A glutamate on a loop gives this target site much of its character. An aspartate sits two positions before it, so the loop is acidic, while a lysine and a greasy patch of phenylalanine and leucine lie on nearby helices. The target is a DUF4325 domain-containing protein from Enterobacteriaceae, and the binder is a nanobody, which meets it with three loops, CDR1 to CDR3. The structures and binding outcomes described here were all computed by prediction models, not measured in a laboratory.

The target chain: MSNVTIDFNKLVGATTKKLFAGRANGQEAYNYFNLKQFNTDGKDLIYILMPESIVVSSSYFLGMLEKIIPDYSKPSDFFKVTILDGEQYKEGMLSEFDRAVKRGLRKNAPLF

The starting nanobody: QVQLVESGGGLVQPGGRLRLSCAASGFSSLGGQAQWYRQSPGTERELVAAINVDFGYTDYGDSVKGRFTISRDNAKTTVYLEMNSLKPEDTATYYCSAHRSSQQYWGRGTQVTVSS

Computed backbone of the complex, before any changes:
């Protein structure tokens, strides 16, 4: 069992970056945090640590998680394994994360 | 350190109700996700209910769906399990768990016994 931790403090400290946007930048974060190690057999957890000073867009979250999210059937299945590991998050950031998860799941959804 | 303590267990007749509480201390709050598990002797611990208040999602084991309700207070320091229409097969030790600092914390458990 190998839980993964996406610690944005490691990215902020390395780059002084406060805005995390862009799907391609998110895809780089996938590699940086070595997220290919995550096992979707239902026992591993994803911890996400975000300091209050940063803003993360849905495109960044999507780029980071797009290879993992499609293994799940619905948002609640993914949220069962995803821990936002802080005391309080702004409503806007939670909305961006929710939007990214829902967009990532559309690969498994029926067409209109 | 974070300390989780369950309460509210006890002996109840079939069809009865119980409300379990799980209190946290050592932090101002825990993250938005918490769970209740249960275990009977000779079995593996099973998920009963899960909540993620950050995303507004709850989930339940099939055997308790519609009868049990998981919730948290706004301060995210207490997790509840409202148990209705209790059955003998609900007899188990109930454990809460929560997450902080990339670690999962467990309570010691509270016994629920459903018997005539």
């Amino acid at each position: 069992m190998s839980n993964v931790t996406i610690d944005f403090n490691k990215l902020v400290g390395a780059t002084t970056k406060k805005l995390f946007a862009g799907r391609a930048n998110g895809q780089e974060a996938y590699n940086y945090f070595n997220l290919k190690q995550f096992n979707t057999d239902g026992k591993d957890l994803i911890y996400i640590l975000m300091p209050e000073s940063i803003v993360v867009s849905s495109s960044y979250f999507l780029g980071m998680l797009e290879k993992i999210i499609p293994d799940y059937s619905k948002p609640s299945d993914f949220f069962k394994v995803t821990i936002l590991d802080g005391e309080q998050y702004k409503e806007g950031m939670l909305s961006e994360f929710d939007r990214a998860v829902k967009r990532g799941l559309r690969k498994n959804a029926p067409l209109f | 350190q974070v300390q989780l303590v369950e309460s509210g267990g006890g002996l109840v007749q079939p069809g009865g109700r119980l409300r379990l509480s799980c209190a946290a201390s050592g932090f101002s709050s825990l993250g938005g996700q918490a769970q209740w598990y249960r275990q009977s002797p000779g079995t593996e611990r099973e998920l009963v209910a899960a909540i993620n208040v950050d995303f507004g999602y709850t989930d339940y084991g099939d055997s308790v769906k519609g009868r049990f309700t998981i919730s948290r207070d706004n301060a995210k320091t207490t997790v509840y399990l409202e148990m209705n229409s209790l059955k003998p097969e609900d007899t188990a030790t109930y454990y809460c768990s929560a997450h902080r600092s990339s670690q999962q914390y467990w309570g010691r458990g509270t016994q629920v016994t459903v018997s005539s």

Residues are numbered sequentially along each chain, not by an antibody scheme. The glutamate is the target's Glu87, which the binder's Arg100 met with a salt bridge and Ser28 with a hydrogen bond. Each mutant below was compared with the parent sequence, meaning the best design up to that point.

The first mutant carried aspartate 59 to glycine. Asp59, in CDR2, packed on the target's Lys80 and formed a salt bridge with it. The glycine 59 form of the binder was predicted to grip the target less tightly, so the parent sequence stayed. Glycine had no reliable modelled position, but it has no charged side chain to offer Lys80, which probably explains the loss.

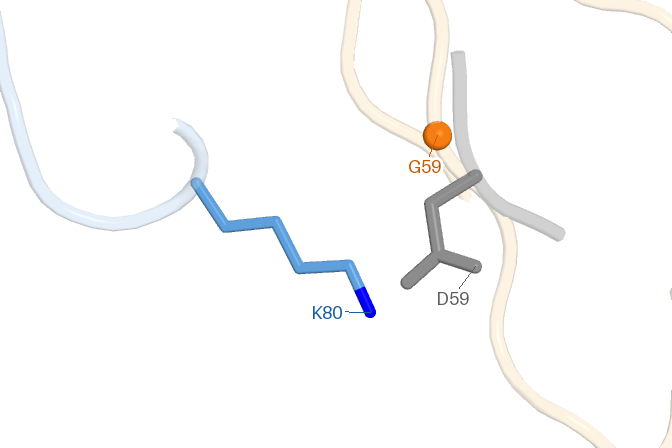
Aspartate 59 to glycine, with the old side chain in gray, the new one in orange and the target's Lys80 in blue. Dashes in these pictures mark polar contacts in a single prediction; a bond that most other predictions lack is treated as absent in the text.

The next mutant combined glycine 31 to methionine, glutamine 33 to tyrosine and asparagine 52 to methionine. Gln33 hydrogen-bonded to the backbone of Lys80 and packed on Ile83; Gly31 grazed Leu84 and Gly86, and Asn52 grazed Phe79 and Thr82. The predicted effect of the three edits on binding was detrimental, and none was kept. No new contacts could be read with confidence. All three new side chains are bulkier, so crowding is a plausible cause, though no single edit can be blamed.

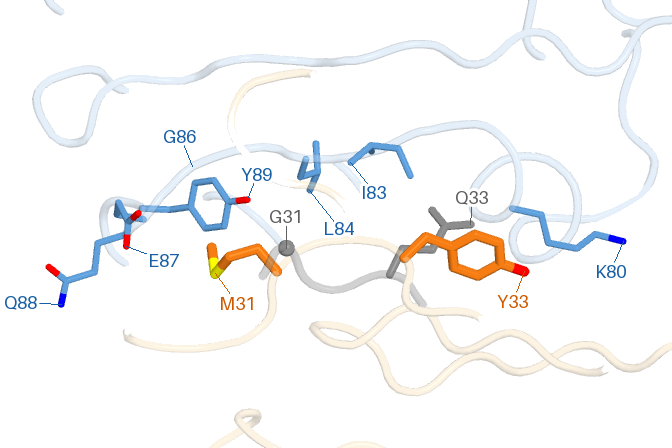
Glutamine 33 to tyrosine and glycine 31 to methionine, near the target's Lys80, Ile83 and the loop from Gly86 to Tyr89.

Asparagine 52 to aspartate, tyrosine 57 to asparagine and aspartate 59 to glycine came together next, all in CDR2. Tyr57 lay against Pro75, Ser76 and Phe79, while Asn52 and Asp59 had the contacts already described. In our computational screen, this trio was predicted to weaken binding, and the parent sequence was unchanged. The new side chains could not be placed reliably. Losing the charge opposite Lys80 again offers a likely reason, since that edit had also fared worse alone.

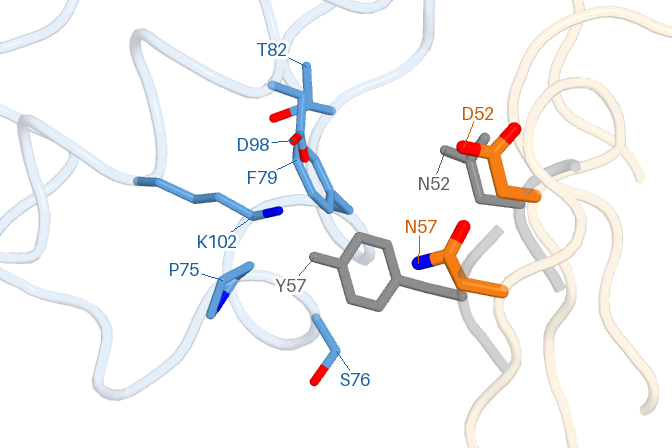
Tyrosine 57 to asparagine and asparagine 52 to aspartate, laid onto the earlier design's pose, with target residues including Ser76, Phe79 and Asp98.

Another mutant paired serine 29 to tyrosine with phenylalanine 55 to tyrosine. Ser29, in CDR1, only brushed Glu87, but Phe55, in CDR2, was buried against Phe79, Leu84, Leu94 and Phe97. The double-tyrosine form of the binder was modelled as gripping the target less tightly, and it was dropped. Its contacts were too uncertain to interpret. Tyrosine 55 would bring a polar hydroxyl to a greasy patch, a possible cost, but the edits were not separated.

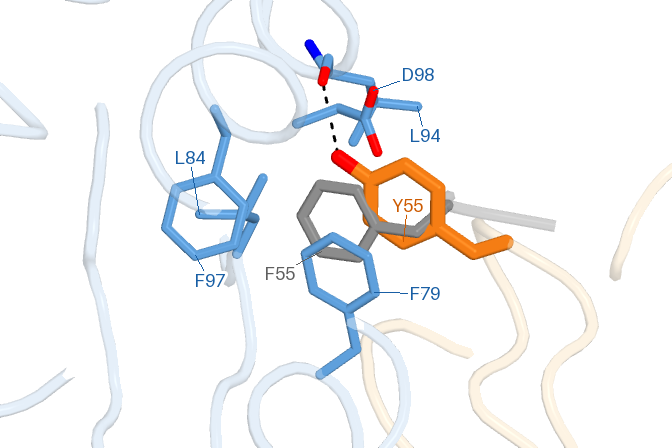
Phenylalanine 55 to tyrosine, beside the target's Phe79, Leu84, Leu94, Phe97 and Asp98.

In CDR3, arginine 100 to lysine was joined by glutamine 103 to tryptophan. Arg100 held the salt bridge with Glu87; Gln103 lightly touched Tyr47. The predicted effect of this pair on binding was detrimental, so neither edit went forward. The model gave no dependable view of the new contacts. Lysine keeps the positive charge, so charge loss is not the answer; tryptophan's much greater bulk may be.

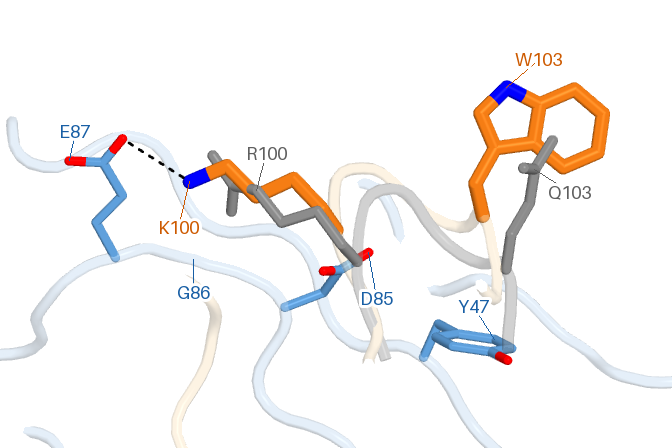
Arginine 100 to lysine and glutamine 103 to tryptophan, near the target's Tyr47, Asp85, Gly86 and Glu87.

Asparagine 52 to proline was then tested with serine 102 to aspartate. Ser102, in CDR3, packed on Tyr47 and hydrogen-bonded to Asp85 through both its backbone and its side chain. In our computational screen, the pair was predicted to weaken binding, leaving the parent sequence in place. No firm pose emerged. Aspartate 102 would put a negative charge near the target's own Asp85, and repulsion there may have contributed.

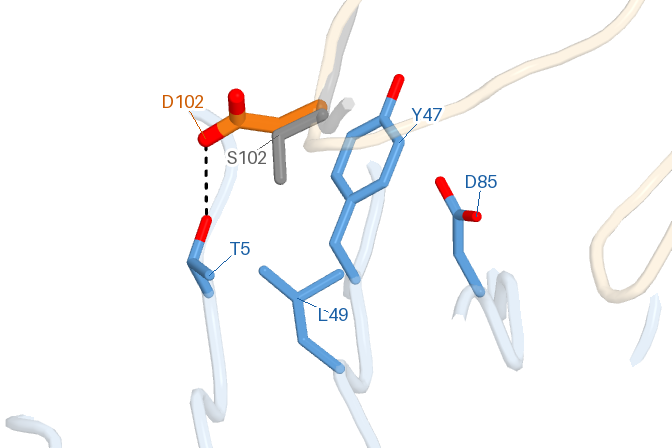
Serine 102 to aspartate, near the target's Thr5, Tyr47, Leu49 and Asp85.

The next mutant changed phenylalanine 55 to methionine and histidine 99 to arginine. Phe55 covered the greasy patch, and His99, in CDR3, packed on Tyr47 and Ile83 and hydrogen-bonded to Tyr47. The methionine 55, arginine 99 form of the binder was predicted to grip the target far more tightly, and both edits entered the parent sequence. Met55 still covered Phe79, Leu84 and Leu94 and added Asp98, while Arg99 packed on Leu45. Asn52 gained packing on Phe79 and a hydrogen bond to the backbone of Thr82. Methionine's flexible, greasy side chain may suit the patch, but the gain cannot be divided between the edits.

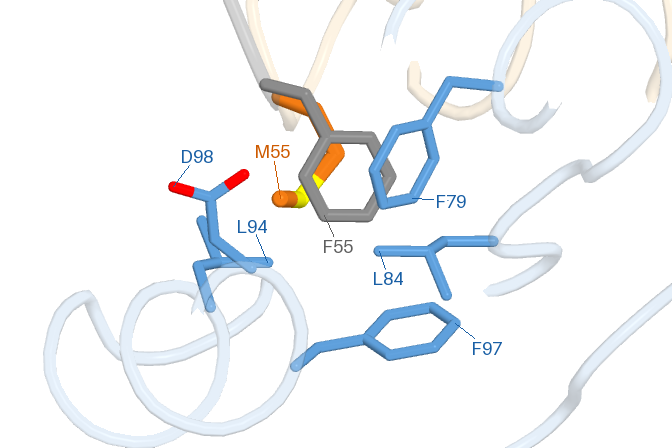
Phenylalanine 55 to methionine, beside the target's Phe79, Leu84, Leu94, Phe97 and Asp98.

Tyrosine 57 to valine was next paired with serine 101 to arginine. In the new parent, Tyr57 also packed on Asp98 and hydrogen-bonded to it, and Ser101, in CDR3, made a backbone hydrogen bond to Asp85. The predicted effect of these edits on binding was strongly detrimental, and both were discarded. With no trustworthy pose, the contacts do not settle why. Valine cannot make tyrosine's side-chain hydrogen bond, but that may not be the whole story.

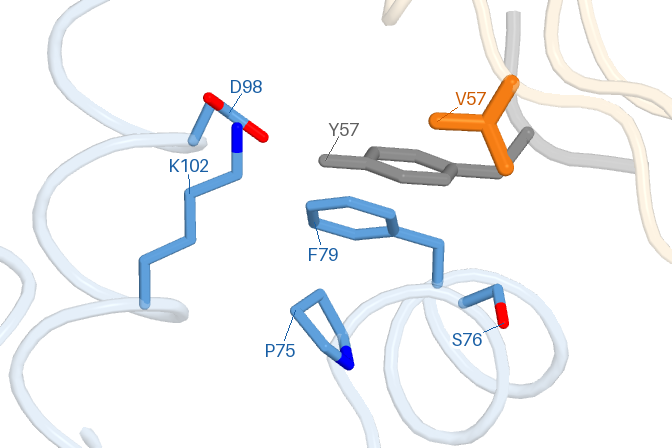
Tyrosine 57 to valine, near the target's Pro75, Ser76, Phe79, Asp98 and Lys102.

The same valine edit returned with serine 28 to threonine. Ser28, in CDR1, hydrogen-bonded to Glu87 through both backbone and side chain. In our computational screen, this pair was predicted to weaken binding greatly, so the parent sequence held. Neither new residue was placed with confidence. Threonine keeps the hydroxyl, so the contacts give no clear reason for so large a drop.

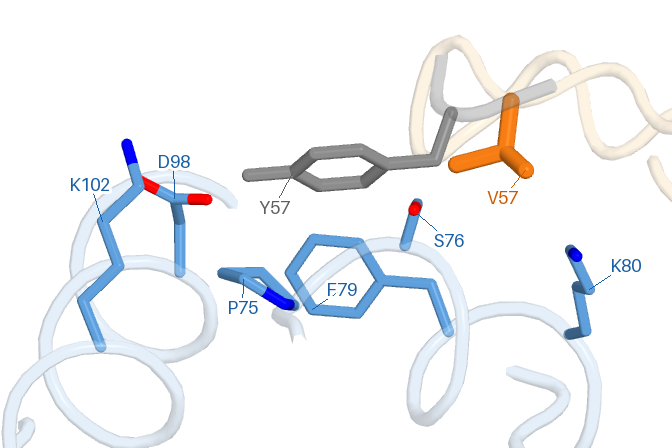
Tyrosine 57 to valine, near the target's Pro75, Ser76, Phe79, Lys80, Asp98 and Lys102.

Serine 29 to tyrosine then appeared with methionine 55 to valine. Ser29 now hydrogen-bonded to the backbone of Glu87, and Met55 lined the greasy patch. The tyrosine 29, valine 55 form of the binder was predicted to grip the target far less tightly, and was set aside. Its interface could not be resolved. Valine is greasy but shorter than methionine, so it may have filled the patch poorly; tyrosine 29 could share the blame.

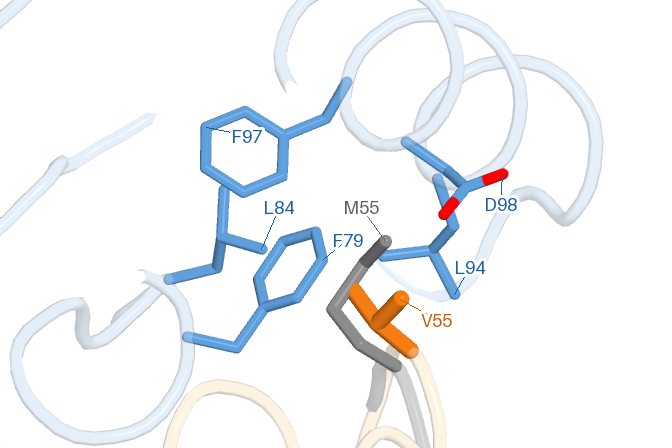
Methionine 55 to valine, beside the target's Phe79, Leu84, Leu94, Phe97 and Asp98.

Three edits followed: serine 28 to glycine, asparagine 52 to lysine and tyrosine 57 to tryptophan. Ser28 held Glu87, Asn52 hydrogen-bonded to the backbones of Phe79 and Thr82, and Tyr57 bridged Phe79 and Asp98. The predicted effect of the trio on binding was strongly detrimental, and the parent sequence was kept. The replacements had no settled positions. Glycine 28 has no side chain to hydrogen-bond with Glu87, one likely loss among several possible ones.

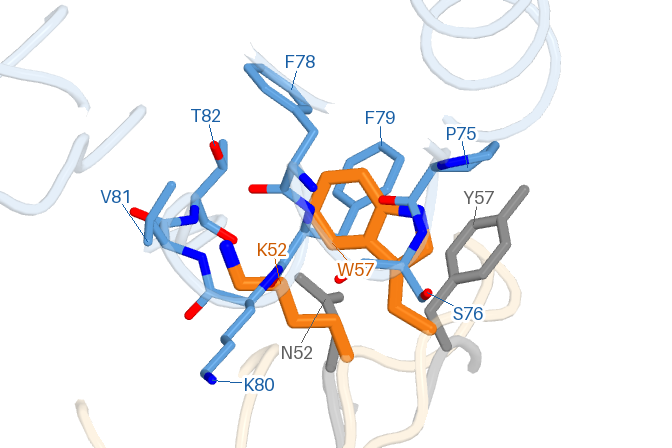
Tyrosine 57 to tryptophan and asparagine 52 to lysine, laid onto the earlier design's pose, with target residues including Ser76, Phe79, Lys80 and Thr82.

Phenylalanine 27 to valine came with asparagine 52 to valine. Phe27, beside CDR1, merely skimmed Glu87, whereas Asn52 had its two backbone hydrogen bonds. In our computational screen, the double-valine mutant was predicted to weaken binding greatly, and neither edit was retained. No clear contacts were modelled. Valine's side chain cannot hydrogen-bond, so losing Asn52's pair is a reasonable suspect.

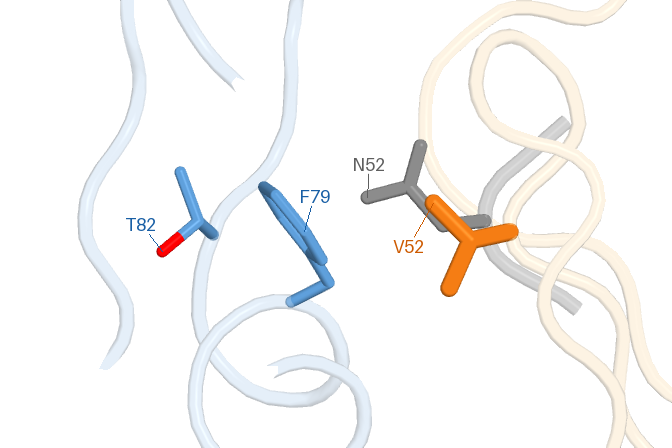
Asparagine 52 to valine, near the target's Phe79 and Thr82.

The following mutant joined leucine 30 to phenylalanine, aspartate 54 to histidine and serine 101 to arginine. Leu30 had no steady contact with the target, Asp54 packed on Leu84 and Leu94, and Ser101 made its backbone hydrogen bond to Asp85. The triple-edit form of the binder was predicted to grip the target more tightly, and all three edits joined the parent sequence. His54 added packing on Tyr89 and a hydrogen bond to the backbone of Gly86. Arg101 kept the backbone bond and formed a salt bridge with Glu87, while Phe30 still touched nothing steadily. Replacing an acid near an acidic loop probably helped, though the edits were not isolated.

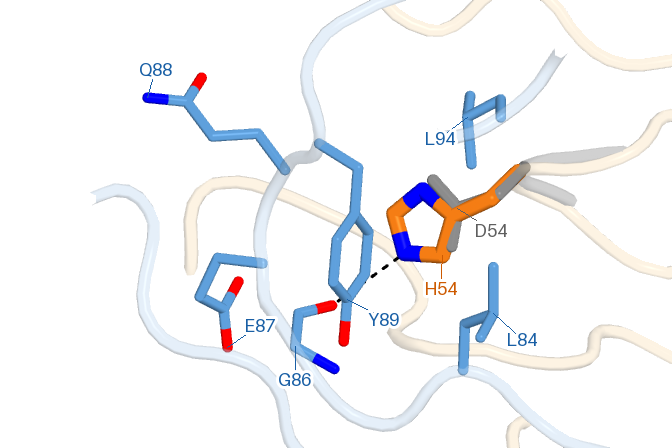
Aspartate 54 to histidine, near the target's Leu84, Leu94 and the loop from Gly86 to Tyr89.

Aspartate was then placed at three positions: serine 29, asparagine 52 and serine 102. Ser29 now hydrogen-bonded to Glu87, Asn52 to the backbones of Phe79 and Thr82, and Ser102 to Asp85. The predicted effect of the three aspartates on binding was strongly detrimental, and the parent sequence survived. None was confidently positioned. Added negative charge facing Asp85 and Glu87 is the likeliest problem.

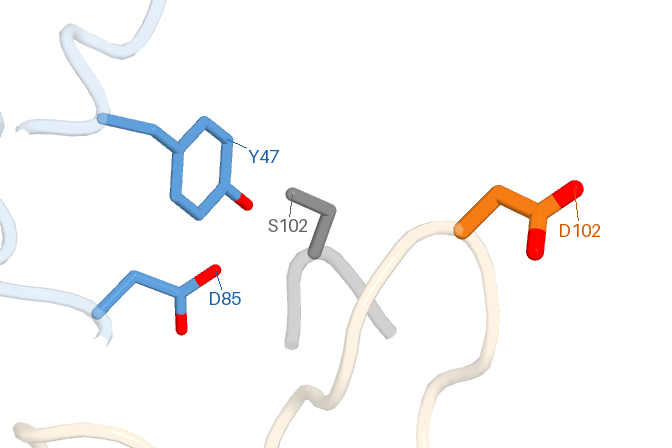
Serine 102 to aspartate, laid onto the earlier design's pose, near the target's Tyr47 and Asp85.

Glutamine 33 to leucine was combined with tyrosine 57 to valine. Gln33 bonded to the backbone of Lys80 and packed on Ile83, and Tyr57 still reached Phe79 and Asp98. In our computational screen, the pair was predicted to strengthen binding, and both edits were carried forward. Leu33 stayed packed on Ile83, and Val57 rested on Ser76, Phe79 and Lys80, without tyrosine's hydrogen bond. Leucine's greasy side chain may suit Ile83. Valine 57 had twice been part of a losing mutant, so its effect seems to depend on its companions.

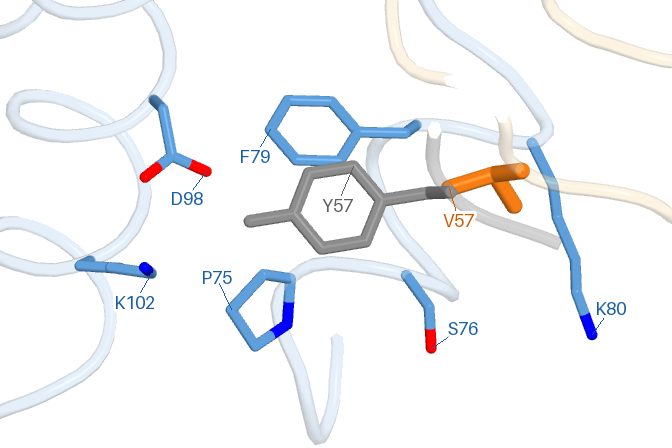
Tyrosine 57 to valine, near the target's Pro75, Ser76, Phe79, Lys80, Asp98 and Lys102.

Alanine 34 to serine was tried alone. Ala34, in CDR1, had no steady contact with the target. The serine 34 form of the binder was predicted to grip the target more tightly, and it became the parent sequence. Ser34 made no steady contact either. Nearby, Ser29 packed on Glu87 and hydrogen-bonded to it, and Gly32 gained a backbone-to-backbone hydrogen bond with Gly86, but His54 lost its packing on Leu94. The edit may act indirectly through the loop; the contacts do not prove it.

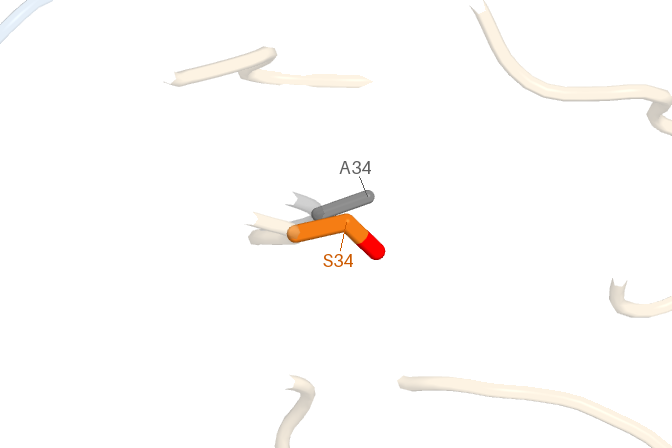
Alanine 34 to serine, with no target residue close enough to be drawn.

Arginine 99 to tyrosine was another single edit. Arg99 by now packed on Tyr47 and Asp85 and formed a salt bridge with Asp85. The predicted effect of tyrosine 99 on binding was strongly detrimental, so arginine stayed. The tyrosine could not be placed reliably. It carries no positive charge to pair with Asp85, which is the probable reason.

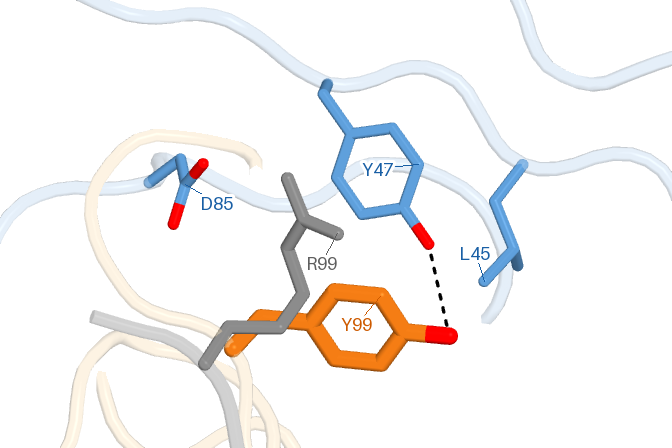
Arginine 99 to tyrosine, near the target's Leu45, Tyr47 and Asp85.

Serine 29 to arginine was paired with serine 102 to aspartate. Ser29 hydrogen-bonded to Glu87, while Ser102 now only grazed Leu49 and Asp85. In our computational screen, this pair was predicted to weaken binding greatly, and the parent sequence was retained. Here the new contacts were visible: Arg29 packed on Glu87 without a salt bridge, and Asp102 hydrogen-bonded to Thr5 and, through its backbone, to Asp85. Gly32 lost its bond with Gly86. Aspartate 102's charge beside Asp85 may have outweighed the new contact.

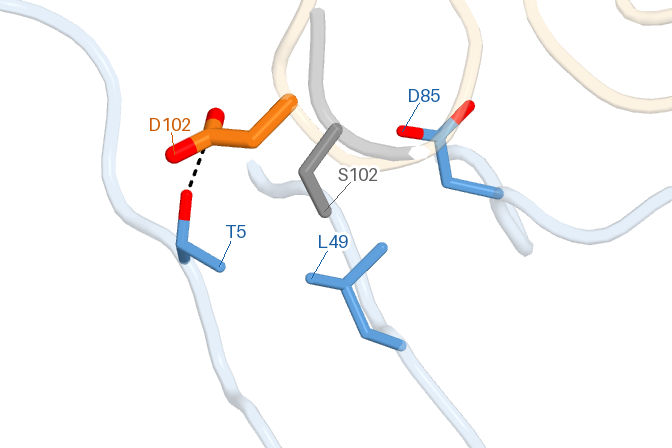
Serine 102 to aspartate, near the target's Thr5, Leu49 and Asp85.

The best design overall was therefore the serine 34 mutant, with phenylalanine 30, leucine 33, histidine 54, methionine 55, valine 57, arginine 99 and arginine 101 also inherited along the way. It was predicted to bind far better than the starting nanobody.

The final nanobody: QVQLVESGGGLVQPGGRLRLSCAASGFSSFGGLSQWYRQSPGTERELVAAINVHMGVTDYGDSVKGRFTISRDNAKTTVYLEMNSLKPEDTATYYCSARRRSQQYWGRGTQVTVSS

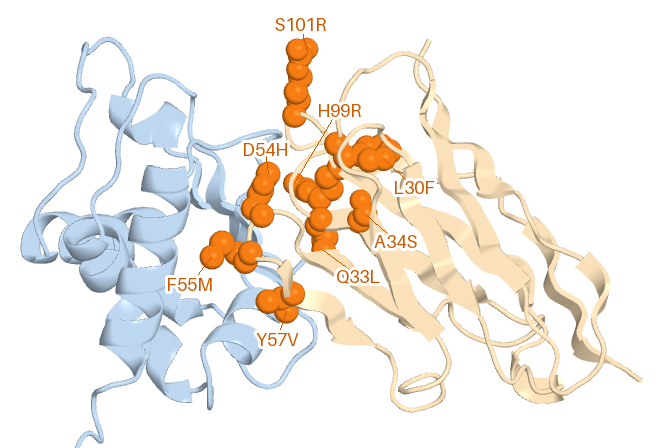
The whole final complex, with the target in pale blue, the binder in pale orange and the side chains that differ from the start as orange spheres.

What this target wanted, according to the predictions, was charge in the right places around a greasy center. The clearest evidence came from single edits: an acid at binder position 59 for the target's Lys80, and arginine at 99 for Asp85. Arginine at 100 was also favored, facing Glu87, though lysine was tested there only alongside tryptophan 103.

For the greasy center, the predictions favored methionine at 55 over phenylalanine, tyrosine or valine, and leucine at 33 against Ile83, always with other edits present. Asparagine at 52 looked worth keeping for its hydrogen bonds to the target's backbone: five different replacements all appeared in losing mutants, though never alone. Histidine at 54 came in with a winning group. Valine at 57 deserved caution, since it succeeded only beside leucine 33.

Serine was favored at 29 and 102, where every larger or charged replacement sat in a losing combination. Above all, the predictions advised against adding acids opposite Asp85 and Glu87, and against giving up the charges that pair with Lys80 and Asp85. Serine 34 added a last lesson: a residue that touches nothing on the target can still matter to the prediction.